Designing a minibinder against a Natrialbaceae universal stress protein

The binder covers a largely hydrophobic surface of this universal stress protein from Natrialbaceae: an exposed strand edge near the C terminus, the helices and loops just before it, and the N-terminal tail. All structures and binding outcomes here come from prediction, and none has been measured.

Target sequence: MVHFPHILIPIATDNDAHATCAALQPYLDDVERVTAVHVIEKAGGSPDKAPLPKRREDASKFLAIVDSSLSTSVAVDTRTVFATDIVPAFFSTANDVGADAIAFRPRGGSRIKQILAGDTATKLVTNPSIPVIVLPDHGQVA

Starting 66-residue binder: QEDEYKQYIFFNRELVSESEARREFEETAAALGWEVEELDDEEIEDLSADEKLNPFAFKLRRRQQQ

In silico complex, binder last:
Amino acid sequence: MVHFPHILIPIATDNDAHATCAALQPYLDDVERVTAVHVIEKAGGSPDKAPLPKRREDASKFLAIVDSSLSTSVAVDTRTVFATDIVPAFFSTANDVGADAIAFRPRGGSRIKQILAGDTATKLVTNPSIPVIVLPDHGQVA
Amino acid sequence: QEDEYKQYIFFNRELVSESEARREFEETAAALGWEVEELDDEEIEDLSADEKLNPFAFKLRRRQQQ
């Protein structure tokens, strides 16, 4: 059965938020809820003078773009997650919130060969615990 | 100057029946105006390159007017 009422979307930056929301539009007719997740990656476990308040502020800004873009169409939830490994954090968060699929924008192109060449993308698509949607990487105007 | 929108949806073959998923997914995609295309031989080979990794995928395509 292929139903995606609740989709989790990874959000890395403000540009990524805009592009991901635009690419998600064709799936919204069957979507009831979107959970947008930004992961603040821990670098080896010591949280010394890293600019954590700045990173939290940036995460808020990125995730607010998703809320502004989608909340008139679907229910939007946003989360900032701290983790050492990004991909396990996405799957763990998806399980915690009850997401039915993860949807992401590929970094290196939209063909399967190119998708499988990206480290994060490869981990998302080759052994997914829930379905993974690869959204169009349409950042250039022809 | 070709604008084509390709979307792939990946499933874990160990968790999801490919034949059941295809039927239901084609119905959903068609209702949303997308075409579900068959993967070509190169795409199938790319997915099969590592037997430890067992995904299958559906390809969605939406053509833009030229």

The binder's first strand pairs with the target's, Y8 and F10 making backbone hydrogen bonds to target V134 and V132. Its first helix lies by the target's N terminus, and its second against target I112 and K113. Substitutions always refer to the binder, and each round is compared with the current lead, initially this starting design.

Round 1 makes E43D in the second helix. Predicted affinity is severely compromised. E43 rests against target I112, and the variant has no reliable docked position. Aspartate keeps the charge but is a carbon shorter, which may weaken that packing in this arrangement.

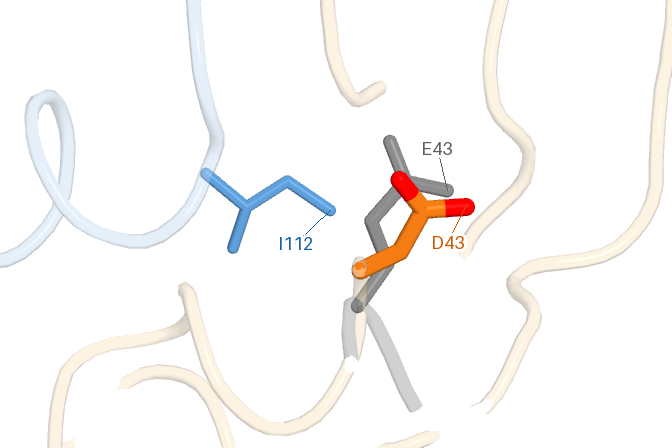
E43D overlaid on the lead's pose near target I112, with the old side chain gray, the new one orange and target residues blue. Throughout, dashed lines are the polar contacts of just the one model drawn; the text follows the consensus of the predictions, so the two can differ.

Round 2 combines K6R, A21K, L47F and P55K. With these, the binder may well bind far less avidly. In the lead, L47 and P55 sit against target I112 and T126, while K6 and A21 only graze the target. Every replacement is larger, so crowding is plausible, but no convincing complex emerges to single one out.

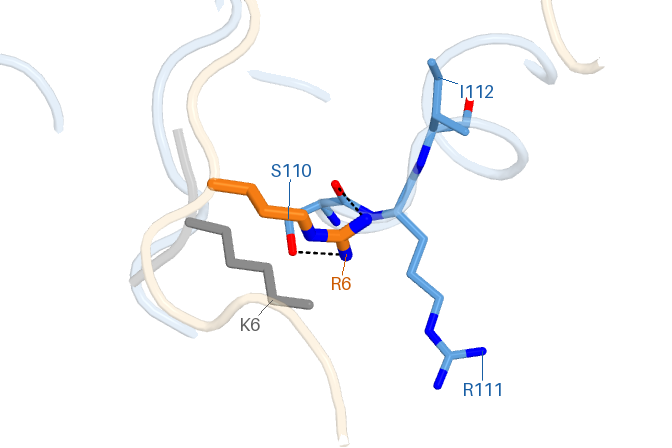
K6R beside target S110, R111 and I112.

Round 3 tries W34M, in the loop after the first helix. If the binder takes this on, its engagement will likely be badly impaired. W34 only brushes target P26, too little to explain why the variant cannot be placed with confidence. The large ring may support the binder's own fold.

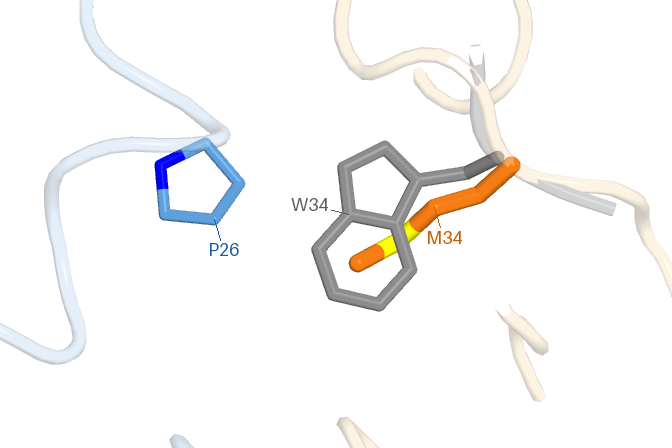
W34M overlaid on the lead's pose near target P26.

Round 4 brings Q1I, W34A, L53M and L60K. Computed affinity drops steeply, and docking is again uncertain. Q1 and L60 have no stable contact to lose, whereas L53 lies against target T126. Removing the tryptophan is a suspect after round 3, though its effect cannot be separated here.

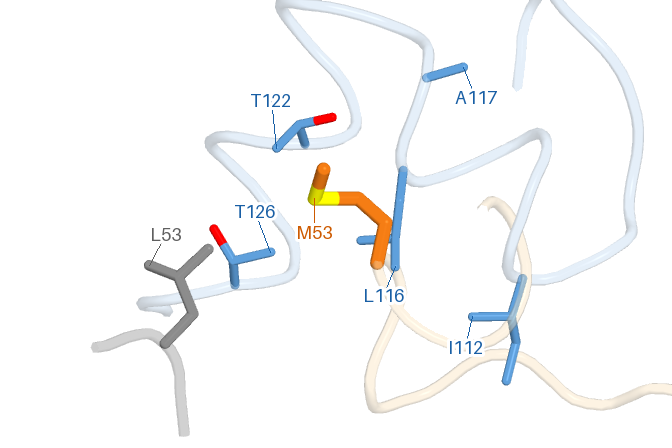
L53M overlaid on the lead's pose among target I112, L116, A117, T122 and T126.

Round 5 tests K6L in the first strand. The binder may well bind about as avidly as before. Lysine grazes target P136, leucine grazes both P136 and R111, and binder Y5 slips off P136. This peripheral site seems not to need its charge. The starting design remains the lead.

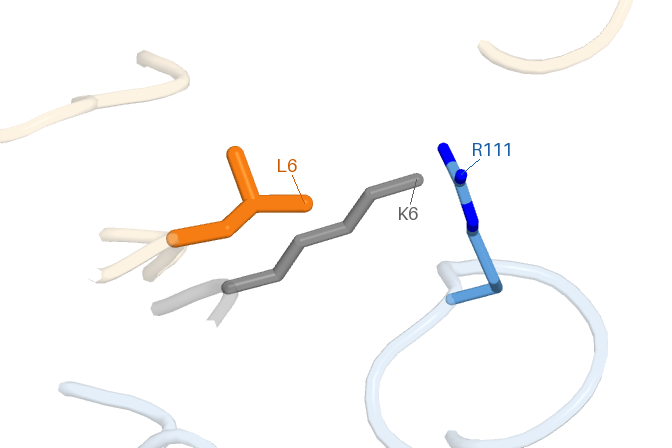
K6L beside target R111.

Round 6 combines I9M, L15H, W34F and L60F. Engagement will likely be greatly impaired, with no dependable pose. In the lead, I9 nestles against target F4 and I133, and L15 against target S129. Methionine gives up isoleucine's strand-favoring branched shape, and the tryptophan is gone again, but the blame cannot be assigned.

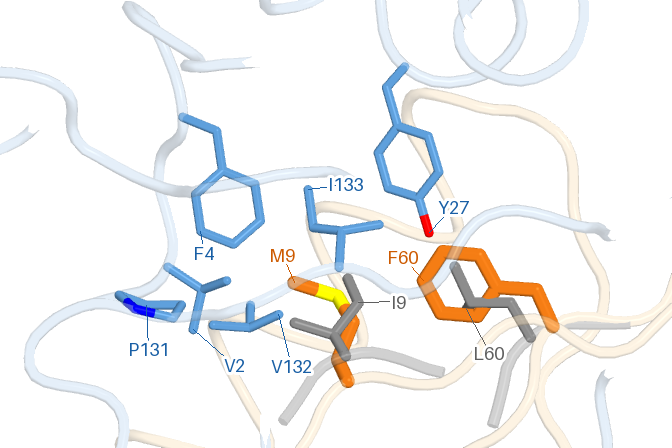
I9M and L60F overlaid on the lead's pose near target V2, F4, Y27 and P131 to I133.

Round 7 makes Q7M, E43D, D50L and P55A. Predicted affinity is improved. Q7 hydrogen-bonds to target Y27, whereas methionine lies against target I133 and P136. Position 50, previously without a lasting contact, reaches target L116 as leucine, and position 55 moves from target T126 to P128. The pose shifts, bringing binder Y8 against target V134 and binder F11 against target F4.

Nonpolar side chains on nonpolar patches plausibly help, though no substitution can claim the gain alone. D43 still meets target I112, so the harm predicted in round 1 depends on context. All four substitutions enter the current lead.

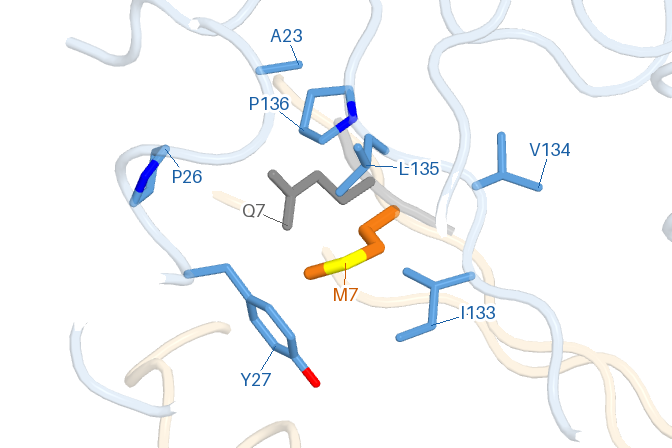
Q7M among target A23, P26, Y27 and I133 to P136.

Round 8 introduces E42K in the second helix. The binder may well bind much less avidly. E42 forms a salt bridge with target R111, and the variant finds no convincing pose. Reversing the charge probably turns that attraction into repulsion.

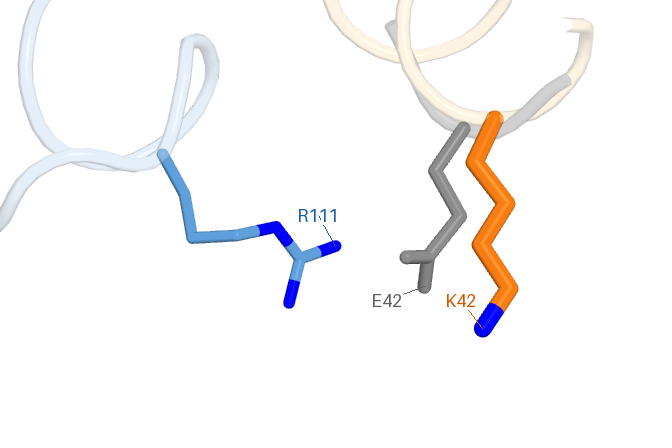
E42K overlaid on the lead's pose near target R111.

Round 9 makes E24I in the first helix. Engagement will likely be greatly enhanced. E24, originally hydrogen-bonded to the backbone of target M1, has no persistent contact in the current lead. Isoleucine rests on target H3, while binder A31 and L32 gain contact with target V2 and M1. An uncharged, nonpolar face appears to let the target's tail settle along this helix. E24I is carried forward into the lead.

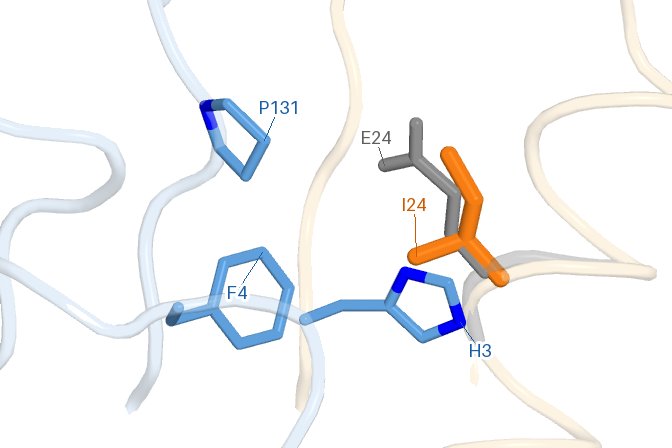
E24I beside target H3, F4 and P131.

Round 10 combines K6R, I9V, L32P and L53M. Modelled affinity is heavily compromised. R6 puts its positive charge close to target R111. P32 loses leucine's contact with target M1, and proline may also distort the helix. M53 holds target T126 only loosely, while V9 keeps the contact with target I133. Several of these changes could contribute.

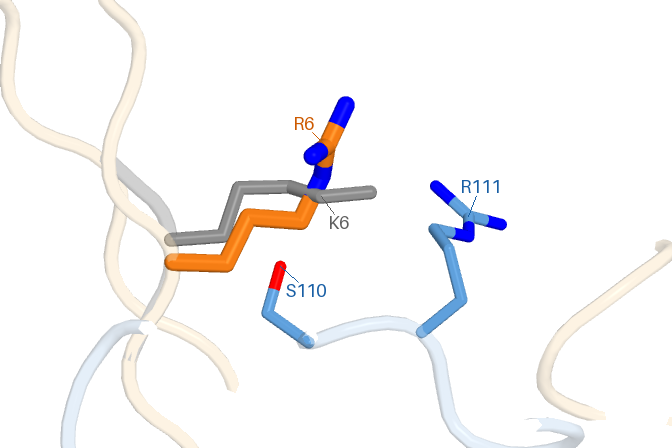
K6R beside target S110 and R111.

Round 11 tries K52G, in the loop after the second helix. The binder may well bind far less avidly. Lysine's faint contact with target T126 disappears, but the larger changes lie elsewhere: binder F11 and N12 stop packing against target P131 and P128, and binder E27 loses its hydrogen bond to target H3. Some new contacts form, yet glycine's flexibility may unsettle the arrangement.

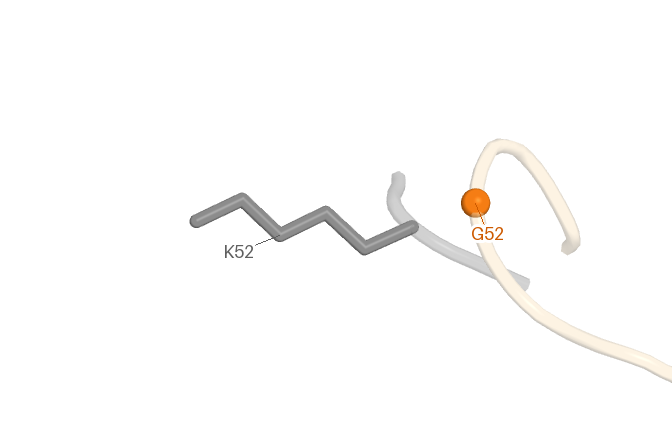
K52G with the earlier binder overlaid on the new pose and no target residue close enough to draw.

Round 12 tests K6S. Engagement will likely be impaired. Both side chains merely skim target V134 to P136. Salt bridges appear between the binder's acidic residues and target R111 and K113, but hydrogen bonds vanish from binder N12 to target N127 and from binder D46 to the target K113 backbone. Since leucine was tolerated earlier, side-chain bulk may matter more here than charge.

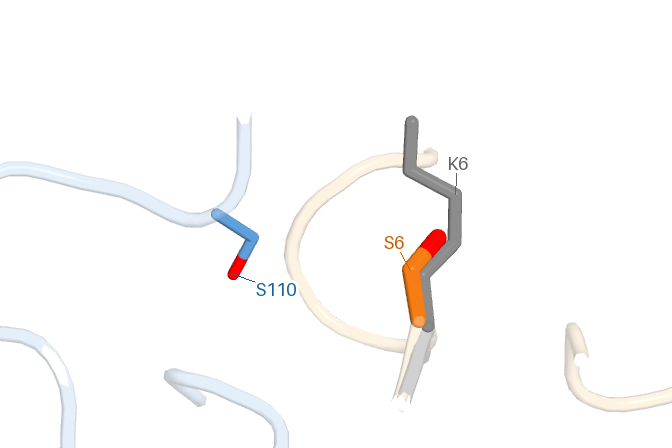
K6S beside target S110.

Round 13 makes Y8N in the pairing strand. Predicted affinity is sharply compromised. Asparagine keeps the backbone hydrogen bond to target V134 but loses the ring's packing against target I112 and V134, and binder D46 also comes away from I112. Strand pairing alone seems insufficient without a large side chain covering this hydrophobic patch.

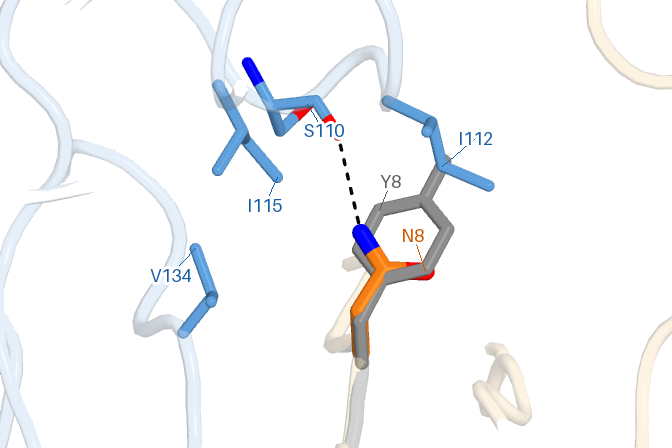
Y8N among target S110, I112, I115 and V134.

Round 14 tries F10M, further along the same strand. The binder may well bind much less avidly, and its position becomes uncertain. F10 lies on target V125 and V134 while its backbone pairs with V132. Methionine is also hydrophobic, so the site probably needs the ring's broad, rigid shape.

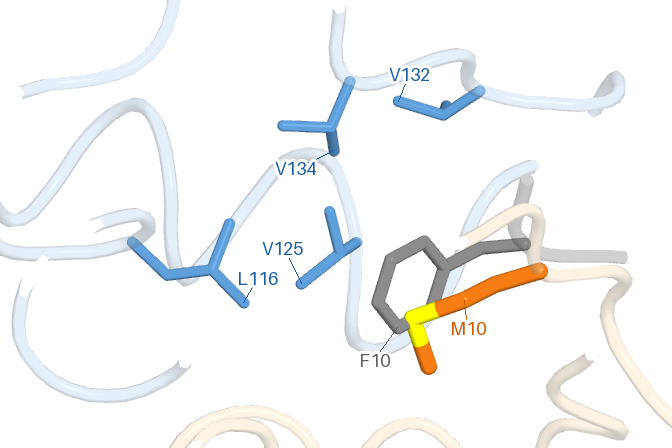
F10M overlaid on the lead's pose among target L116, V125, V132 and V134.

Round 15 introduces N54E, just before the second strand. Engagement will likely be impaired. The backbone hydrogen bond to target T126 survives, but asparagine's hydrogen bond to target N127 gives way to simple packing. Glutamate is longer and its side chain cannot donate a hydrogen bond, either of which could explain this.

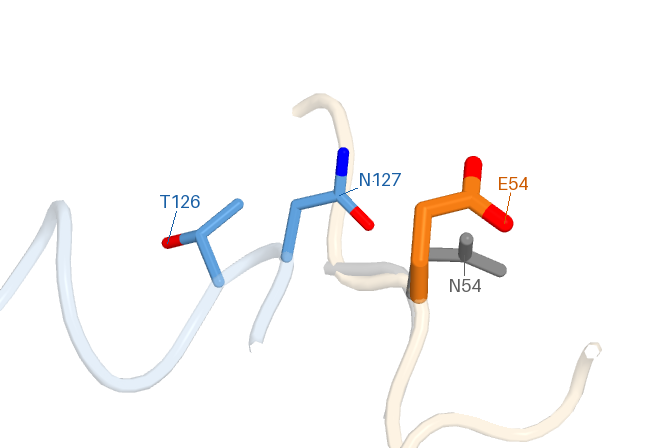
N54E beside target T126 and N127.

Round 16 combines F10N, L15I, L32K and N54D. Computed affinity is severely compromised, with no trustworthy pose. The substitutions remove the ring at position 10, alter the contact with target S129, and put charges beside target M1 and N127. The result fits rounds 14 and 15 without isolating a cause.

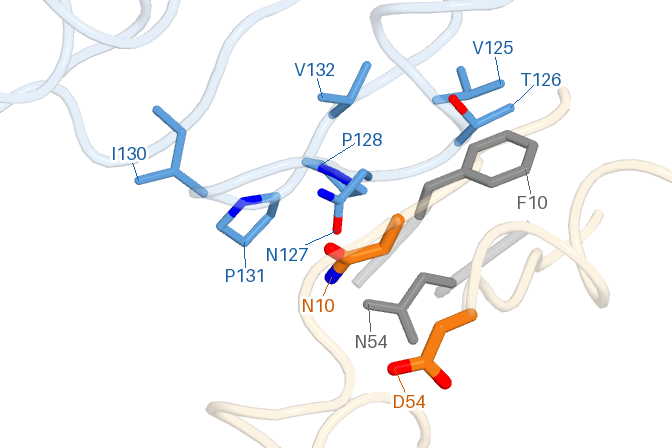
F10N and N54D overlaid on the lead's pose near target V125 to P128 and I130 to V132.

Round 17 makes E4N, I9S, R23S and L50P. The binder may well bind far less avidly. Binder N4 picks up only glancing contacts, S23 loses a faint one with target H3, and P50 presses on target L116, which leucine only grazes in the current lead. S9 keeps little of isoleucine's hold on target I133, a plausible but unproven cause.

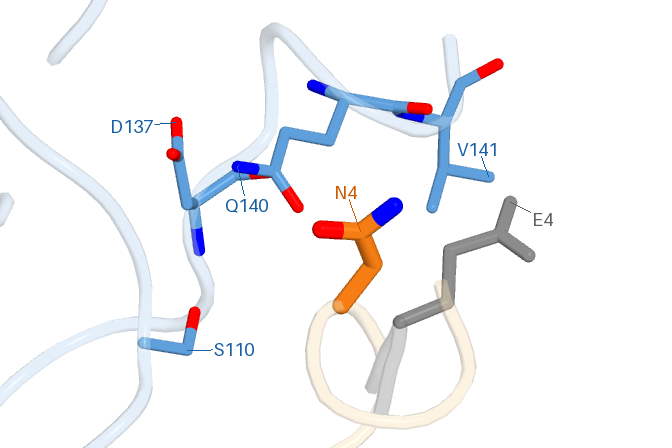
E4N beside target S110, D137, Q140 and V141.

The best design overall is the lead from round 9, carrying Q7M, E24I, E43D, D50L and P55A. It is predicted to bind far better than the start, with a confidently modelled interface.

Final binder: QEDEYKMYIFFNRELVSESEARRIFEETAAALGWEVEELDDEDIEDLSALEKLNAFAFKLRRRQQQ

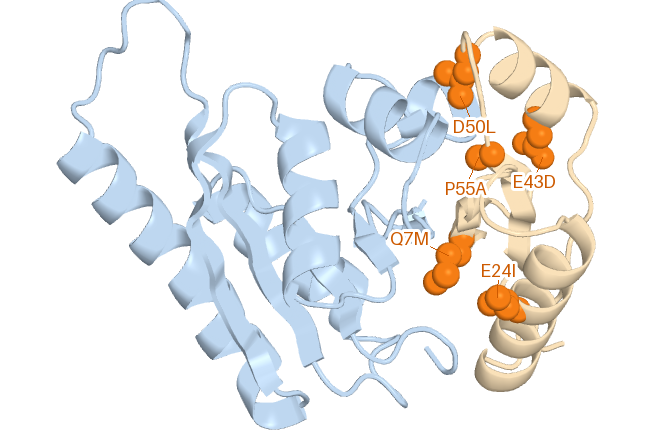
The final complex, with the target pale blue, the binder pale orange and side chains that differ from the start as orange spheres.

The predictions favor a binder that pairs with target V132 and V134 and covers the surrounding hydrophobic surface. Aromatic rings at binder positions 8 and 10 have the clearest support, reaching target I112, V125 and V134. M7, I9 and F11 extend that cover to target I133, P131 and F4, though none is tested alone. Facing the target's N-terminal tail, nonpolar I24 is favored, with A31 and L32 alongside.

Around this core, the predictions favor an acidic residue at binder position 42 for target R111, and asparagine at 54 for target N127, which binder N12 also hydrogen-bonds. They suggest keeping W34 and a sizeable side chain at 6, although contacts explain these less well. They argue against losing either strand ring, placing positive charge opposite target R111, or putting glycine at binder position 52.